# Side-chain swaps in a minibinder against a Listeria RHS repeat protein

The target is an RHS repeat protein from *Listeria monocytogenes*, possibly a single domain of it.

Target sequence: KYTYDSNDDVKTATSKDGTSKFTYNKFGDVLSAKDATGETLKYEYDTIGRKTALIYPDNTRVSYRYSDANLLTDVIESDGK

Starting minibinder: SRREMYRRLARAIIRALVYRLLAAARLRNPRKRERRIRKALRFLADIAREGGISPEEVRRIFEEEGRDMGASPEVVEELIRRAEEAIR

Co-folded model of the target and the binder:
Amino acid sequence: KYTYDSNDDVKTATSKDGTSKFTYNKFGDVLSAKDATGETLKYEYDTIGRKTALIYPDNTRVSYRYSDANLLTDVIESDGK
Amino acid sequence: SRREMYRRLARAIIRALVYRLLAAARLRNPRKRERRIRKALRFLADIAREGGISPEEVRRIFEEEGRDMGASPEVVEELIRRAEEAIR
Repeated sequence: KYTYDSNDDVKTATSKDGTSKFTYNKFGDVLSAKDATGETLKYEYDTIGRKTALIYPDNTRVSYRYSDANLLTDVIESDGK
Repeated sequence: SRREMYRRLARAIIRALVYRLLAAARLRNPRKRERRIRKALRFLADIAREGGISPEEVRRIFEEEGRDMGASPEVVEELIRRAEEAIR
């Protein structure tokens, strides 16, 4: 079961496991995803739309870096693990 | 755990992306259609790899959503093949 925002992107999704909620930037990239427990993942993007960060509910950050050839070169966790 | 939480949310994000892919396949402008499909497939593959979501589970999600949306089996299968290729 789904509800949609004014741009026809999925706003909520309801299953037997509960409801998930999503937000998007103006380019349609996923900015946040919240699960039924209320935990939220957040994403950041560069100006050409590549994912540059994943942010966990505790604000721990995973950063992504890319080469000029658009290849993922680095994944860096803020907690050093 | 963080991994279990991410896997659960990754699955939910993939379902939303599958919907977007199936909706994009209905666009009549071929350049706009392909651009949106490629962008969504790239993100879907990225999320599936990070979340440990197998190509088999991705296939099931496409089949379920395709059935619910009334998408042609040919379109669904083509998108599945592209998604499996992108995950690799």

All structures are modeled, and every statement about binding is a prediction from those models rather than a measurement.

## Step 1: Y19M+F43Q

In the binder's first helix, Tyr19 rests on target Tyr4 and Val10; in its second, Phe43 lies against target Val30, Tyr43 and Tyr45. Swapping them for methionine and glutamine is expected to enhance affinity, and both swaps are kept. Met19 meets target Tyr2 and Val10, while Gln43 hydrogen-bonds to the backbone of target Gly28 and Val30. Satisfying that loop backbone may help, though neither swap is tested alone.

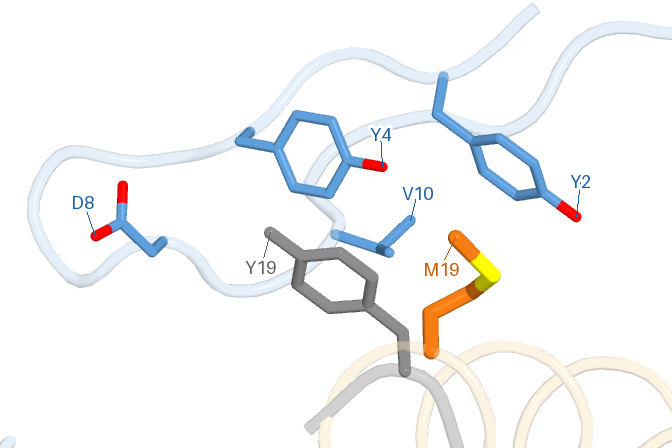
Y19M beside target Tyr2, Tyr4, Asp8 and Val10, with the old side chain gray, the new one orange and target residues blue. Here and below, any dashes link polar atoms that lie close in one sampled model; some don't hold up in repeat predictions, and the text doesn't count them.

## Step 2: R36E+K39L

On helix 2, binder Arg36 forms a salt bridge with target Asp9, and Lys39 pairs with target Asp29 and the Phe27 backbone. The variant ranks far lower than the best design so far and cannot be placed reliably on the target. Removing both positive charges, and reversing one, probably clashes with these acidic loops.

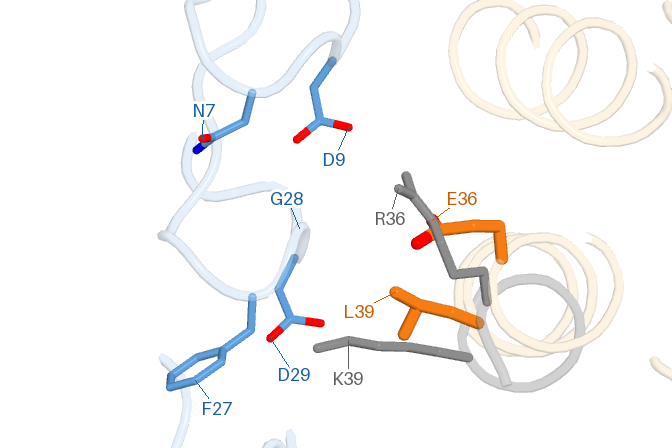
R36E+K39L near target Asn7, Asp9, Phe27 and Asp29.

## Step 3: M5A+K39R

Binder Met5, in helix 1, touches target Glu39 and Pro57, while Lys39 holds target Asp29 and the Phe27 backbone. This pair of swaps outperforms the best design so far in silico and is carried forward. Ala5 only grazes the target, but Arg39 retains the lysine's interactions and also leans on Phe27. Binder Arg8 regains a salt bridge to target Glu39 that was lost in step 1. Arginine's broad tip or the room freed at position 5 could explain the gain.

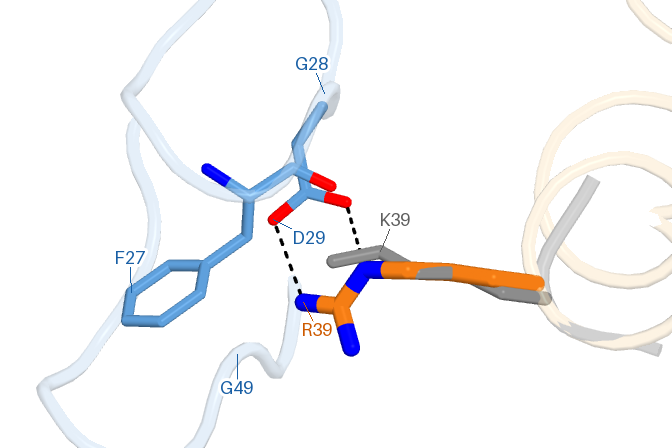
K39R with target Phe27, Gly28 and Asp29.

## Step 4: I13L

Binder Ile13, midway along helix 1, sits among target Phe22, Val30, Ala33 and Tyr43. Leucine here ranks lower and is dropped. It reaches the same residues, although binder Ile47 loses touch with target Tyr43. This hydrophobic patch seems sensitive to where the side chain branches.

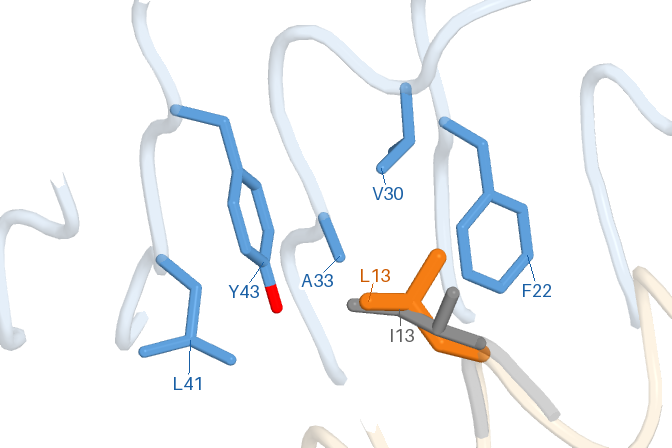
I13L among target Phe22, Val30, Ala33, Leu41 and Tyr43.

## Step 5: I13L+R36A

The same swap at Ile13 now comes with removal of the binder arginine that pairs with target Asp9. Predicted affinity falls sharply. Leu13 behaves as before, Ala36 makes no lasting contact, and binder Arg2 loses its polar links to target Asp58 and Thr60. The loss is larger than with I13L alone, suggesting that Arg36 matters in its own right.

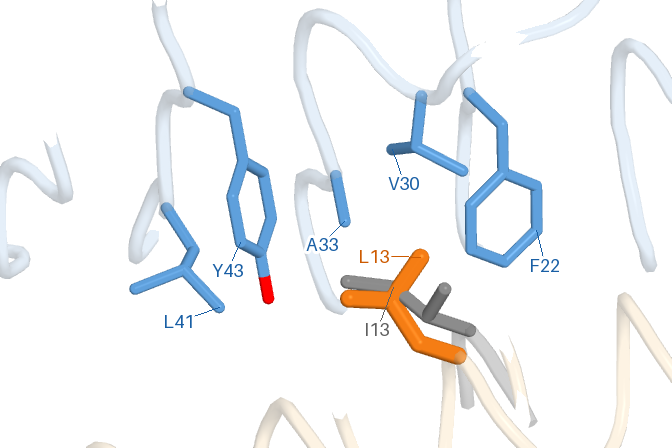
I13L, from the paired swap, with target Phe22, Val30, Ala33 and Tyr43.

## Step 6: L9D

Binder Leu9, in helix 1, covers target Lys34, Asp35, Glu39 and Leu41. Aspartate is expected to reduce affinity greatly, and no dependable binding arrangement emerges. It likely gives up hydrophobic packing while forcing a negative charge close to Asp35 and Glu39.

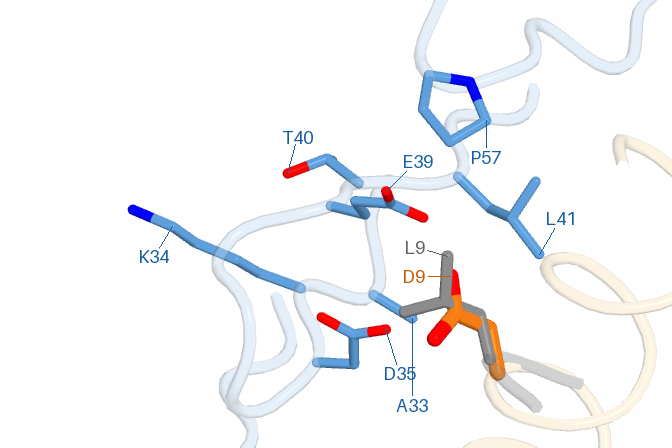
L9D near target Lys34, Asp35, Glu39 and Leu41.

## Step 7: Y6F

Binder Tyr6, also in helix 1, lies on target Leu41, Leu54 and Tyr56. Phenylalanine ranks about level with it, so the best design so far stands. The ring keeps the same neighbors, implying that the hydroxyl adds little.

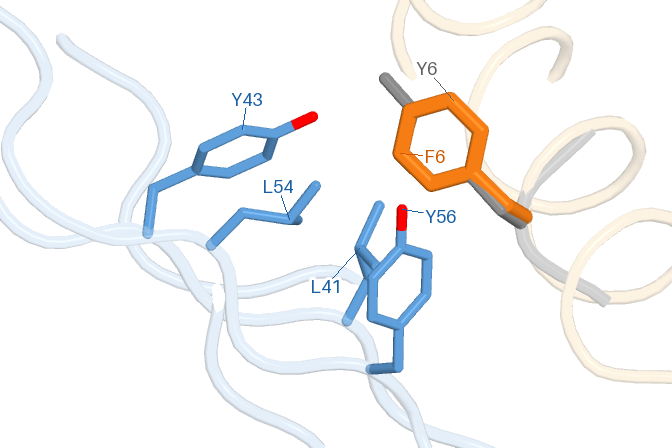
Y6F against target Leu41, Leu54 and Tyr56.

## Step 8: R36N+Q43I

Binder Arg36 pairs with target Asp9, while Gln43 touches target Asp29 and hydrogen-bonds to the Val30 backbone. The variant underperforms in silico and is set aside. Asn36 finds no stable partner, Ile43 merely brushes the loop, and binder Arg39 loses its salt bridge to Asp29. Weaker polar anchoring of helix 2 is the likely cause.

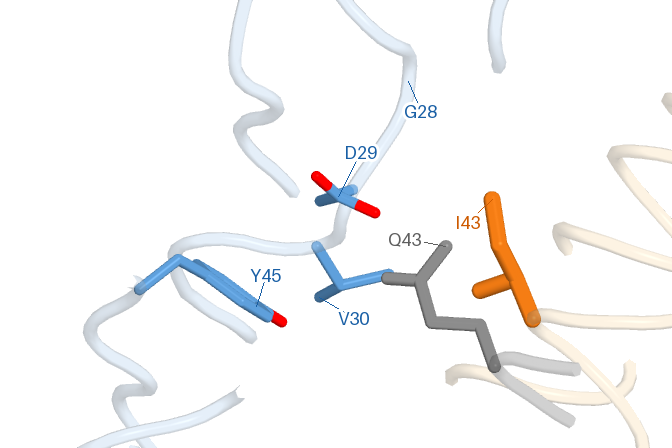
Q43I beside target Gly28, Asp29, Val30 and Tyr45.

## Step 9: I13W

Tryptophan replaces binder Ile13 on the patch formed by target Phe22, Val30, Ala33 and Tyr43. The design ranks far lower. Trp13 additionally reaches target Ser32 and Leu41, but nearby binder Leu9 and Ala12 lose contact with target Lys34 and Phe22, respectively. The large ring probably unsettles helix 1 despite touching more of the target.

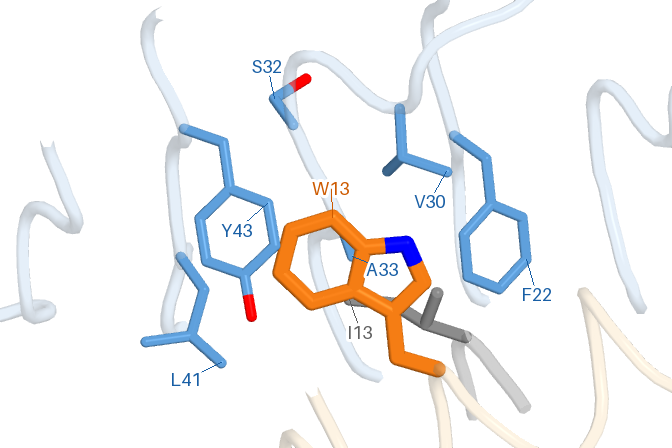
I13W with target Phe22, Val30, Ser32, Ala33, Leu41 and Tyr43.

## Step 10: I13R+R15Q

Binder Ile13 occupies that hydrophobic patch, whereas Arg15 only skims target Tyr2. Together the swaps underperform badly in silico, leaving the binder's placement uncertain. Burying a charge at position 13 is the more plausible cause, though R15Q is not tested separately.

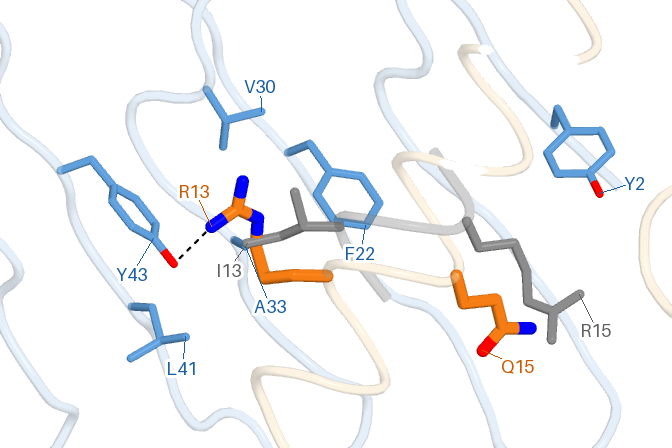
I13R+R15Q near target Tyr2, Phe22, Val30, Ala33 and Tyr43.

## Step 11: M19V+Q43Y

Binder Met19 contacts target Tyr2 and Val10, and Gln43 engages target Asp29 and the Val30 backbone. A large reduction in affinity is predicted. Val19 keeps those neighbors and adds Tyr4, while Tyr43 of the binder hydrogen-bonds to Asp29 instead of Val30. Binder Arg39 no longer leans on target Phe27. These modest changes do not explain so large a loss.

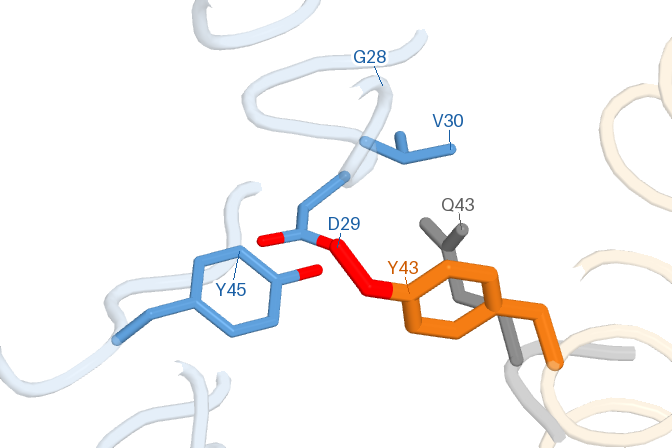
Q43Y beside target Gly28, Asp29, Val30 and Tyr45.

## Step 12: M19H+Q43M

The same binder residues, Met19 by target Tyr2 and Val10 and Gln43 by target Asp29 and Val30, become histidine and methionine. Expected affinity is essentially unchanged, and the swaps are not adopted. His19 adds packing and a hydrogen bond with target Tyr4; Met43 touches Asp29 without bonding to the backbone. A gain may offset a loss, or both swaps may be neutral.

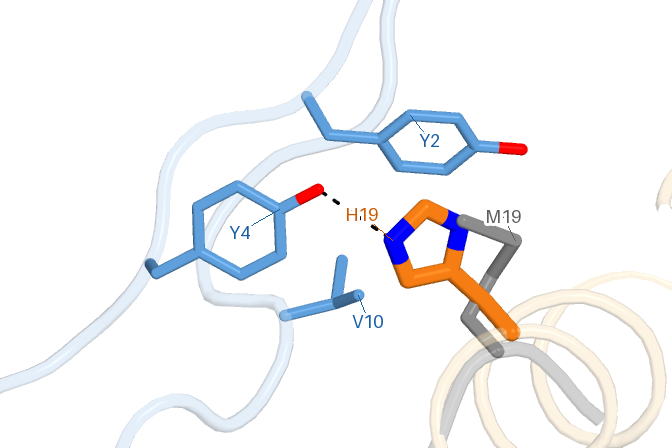
M19H with target Tyr2, Tyr4 and Val10.

## Step 13: A12P+R39Q

Binder Ala12 rests on target Phe22, and Arg39 engages target Phe27 and Asp29. The result ranks below the best design so far. Pro12 still touches Phe22, while Gln39 hydrogen-bonds to Asp29 and the Gly28 backbone. Proline may strain helix 1, and glutamine cannot form a salt bridge, so either could be responsible.

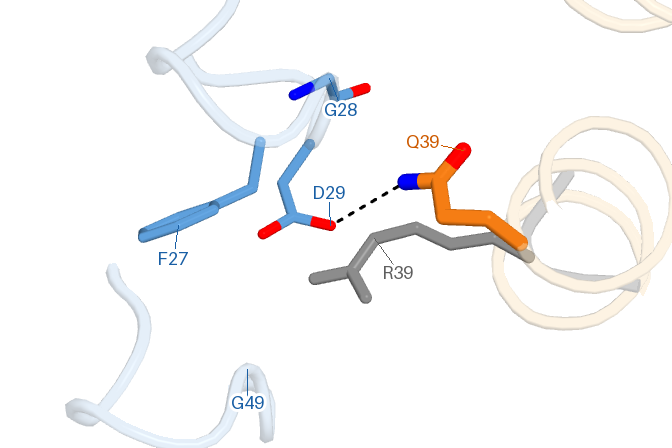
R39Q with target Phe27, Gly28 and Asp29.

## Step 14: R2I+E65D

Binder Arg2 contacts target Tyr56 and Thr60 and forms salt bridges with Asp58 and Glu77. In helix 3, binder Glu65 hydrogen-bonds to target Tyr2. These swaps are expected to reduce affinity and are discarded. Ile2 lies against target Pro57 and Asp58, and the shorter Asp65 scarcely reaches Tyr2. Lost polar contacts at both ends of the interface probably account for the decline.

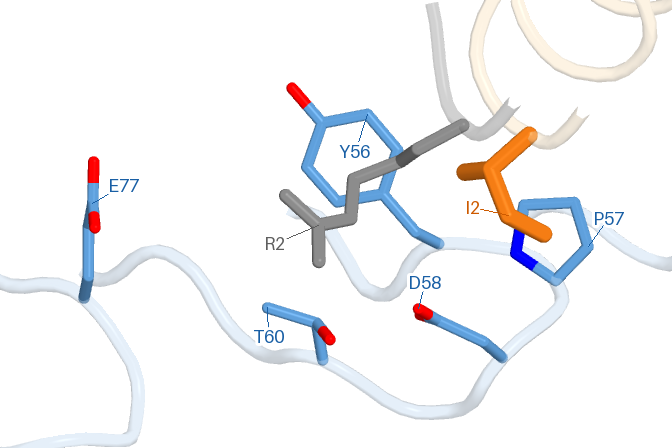
R2I near target Tyr56, Pro57, Asp58, Thr60 and Glu77.

## Step 15: Y6L

Leucine replaces binder Tyr6 over target Leu41, Leu54 and Tyr56. It outperforms tyrosine in silico and joins the best design so far. Leu6 keeps the same partners, and binder Ala5 now settles against target Pro57. Since phenylalanine made little difference, a smaller aliphatic group may let the helix sit more snugly than a ring does.

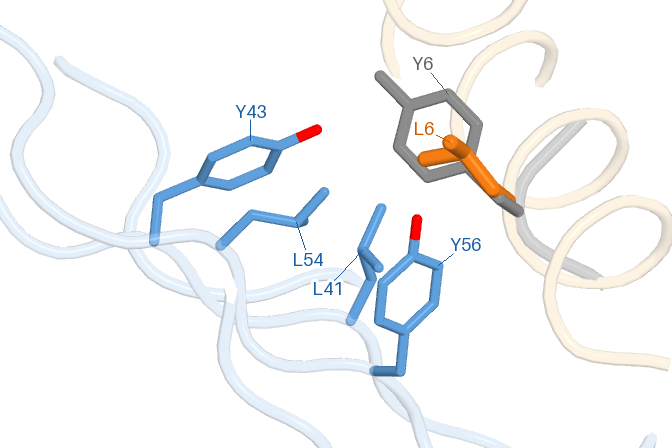
Y6L against target Leu41, Leu54 and Tyr56.

## Step 16: A12T+R20A

In helix 1, binder Ala12 touches target Phe22, while Arg20 pairs with target Asp9 and hydrogen-bonds to the Gly28 backbone. The variant ranks much lower, with no trustworthy model of the complex. Losing the arginine's hold on these loops is a likely reason, although threonine could also crowd Phe22.

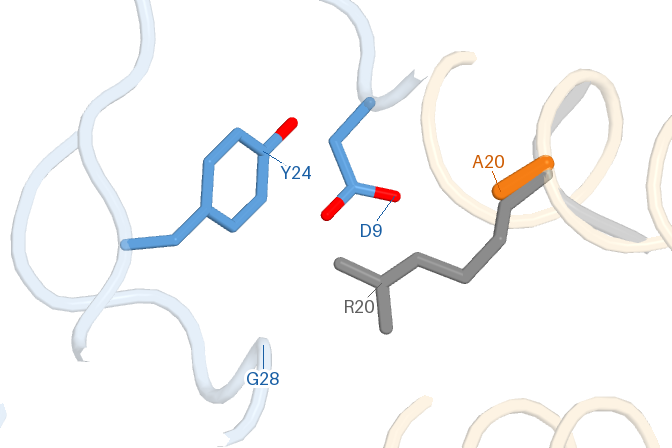
R20A laid onto the earlier design's pose, with target Asp9, Tyr24 and Gly28.

## The resulting design

The best design overall comes from step 15 and carries M5A+Y6L+Y19M+K39R+F43Q. It ranks far higher than the starting minibinder, and its interface is predicted with confidence.

Final sequence: SRREALRRLARAIIRALVMRLLAAARLRNPRKRERRIRRALRQLADIAREGGISPEEVRRIFEEEGRDMGASPEVVEELIRRAEEAIR

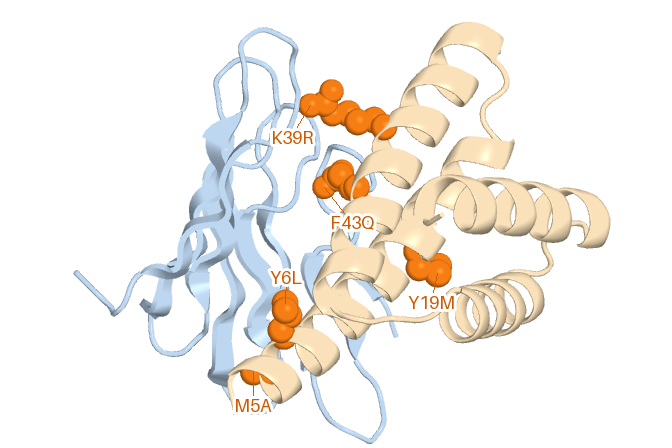
The final complex, with the target pale blue, the binder pale orange and side chains that differ from the start as orange spheres.

## What this target wants from a binder

The predictions favor compact hydrophobic side chains along binder helix 1, facing the target's strands: leucine at 6 and 9, and isoleucine at 13. Alanines at 12 and 16 lie against target Phe22, though neither is tested alone.

Around this core, the models favor positive charge facing the target's acidic residues. Binder Arg20 and Arg36 meet Asp9, Arg39 meets Asp29, Arg2 meets Asp58 and Glu77, and Arg8 meets Asp35 and Glu39. The evidence is most direct for Arg36. Binder Asp46, Glu50 and Glu65 supply the opposite charge to target Lys51 and Lys1. Positions 19 and 43 allow some choice, with methionine plus glutamine ranking about level with histidine plus methionine.

The predictions argue against aspartate at binder position 9 and against extra bulk or altered branching at 13. From paired swaps, they also caution against charge at 13, proline at 12, valine at 19 together with tyrosine at 43, and loss of the arginines facing the acidic loops.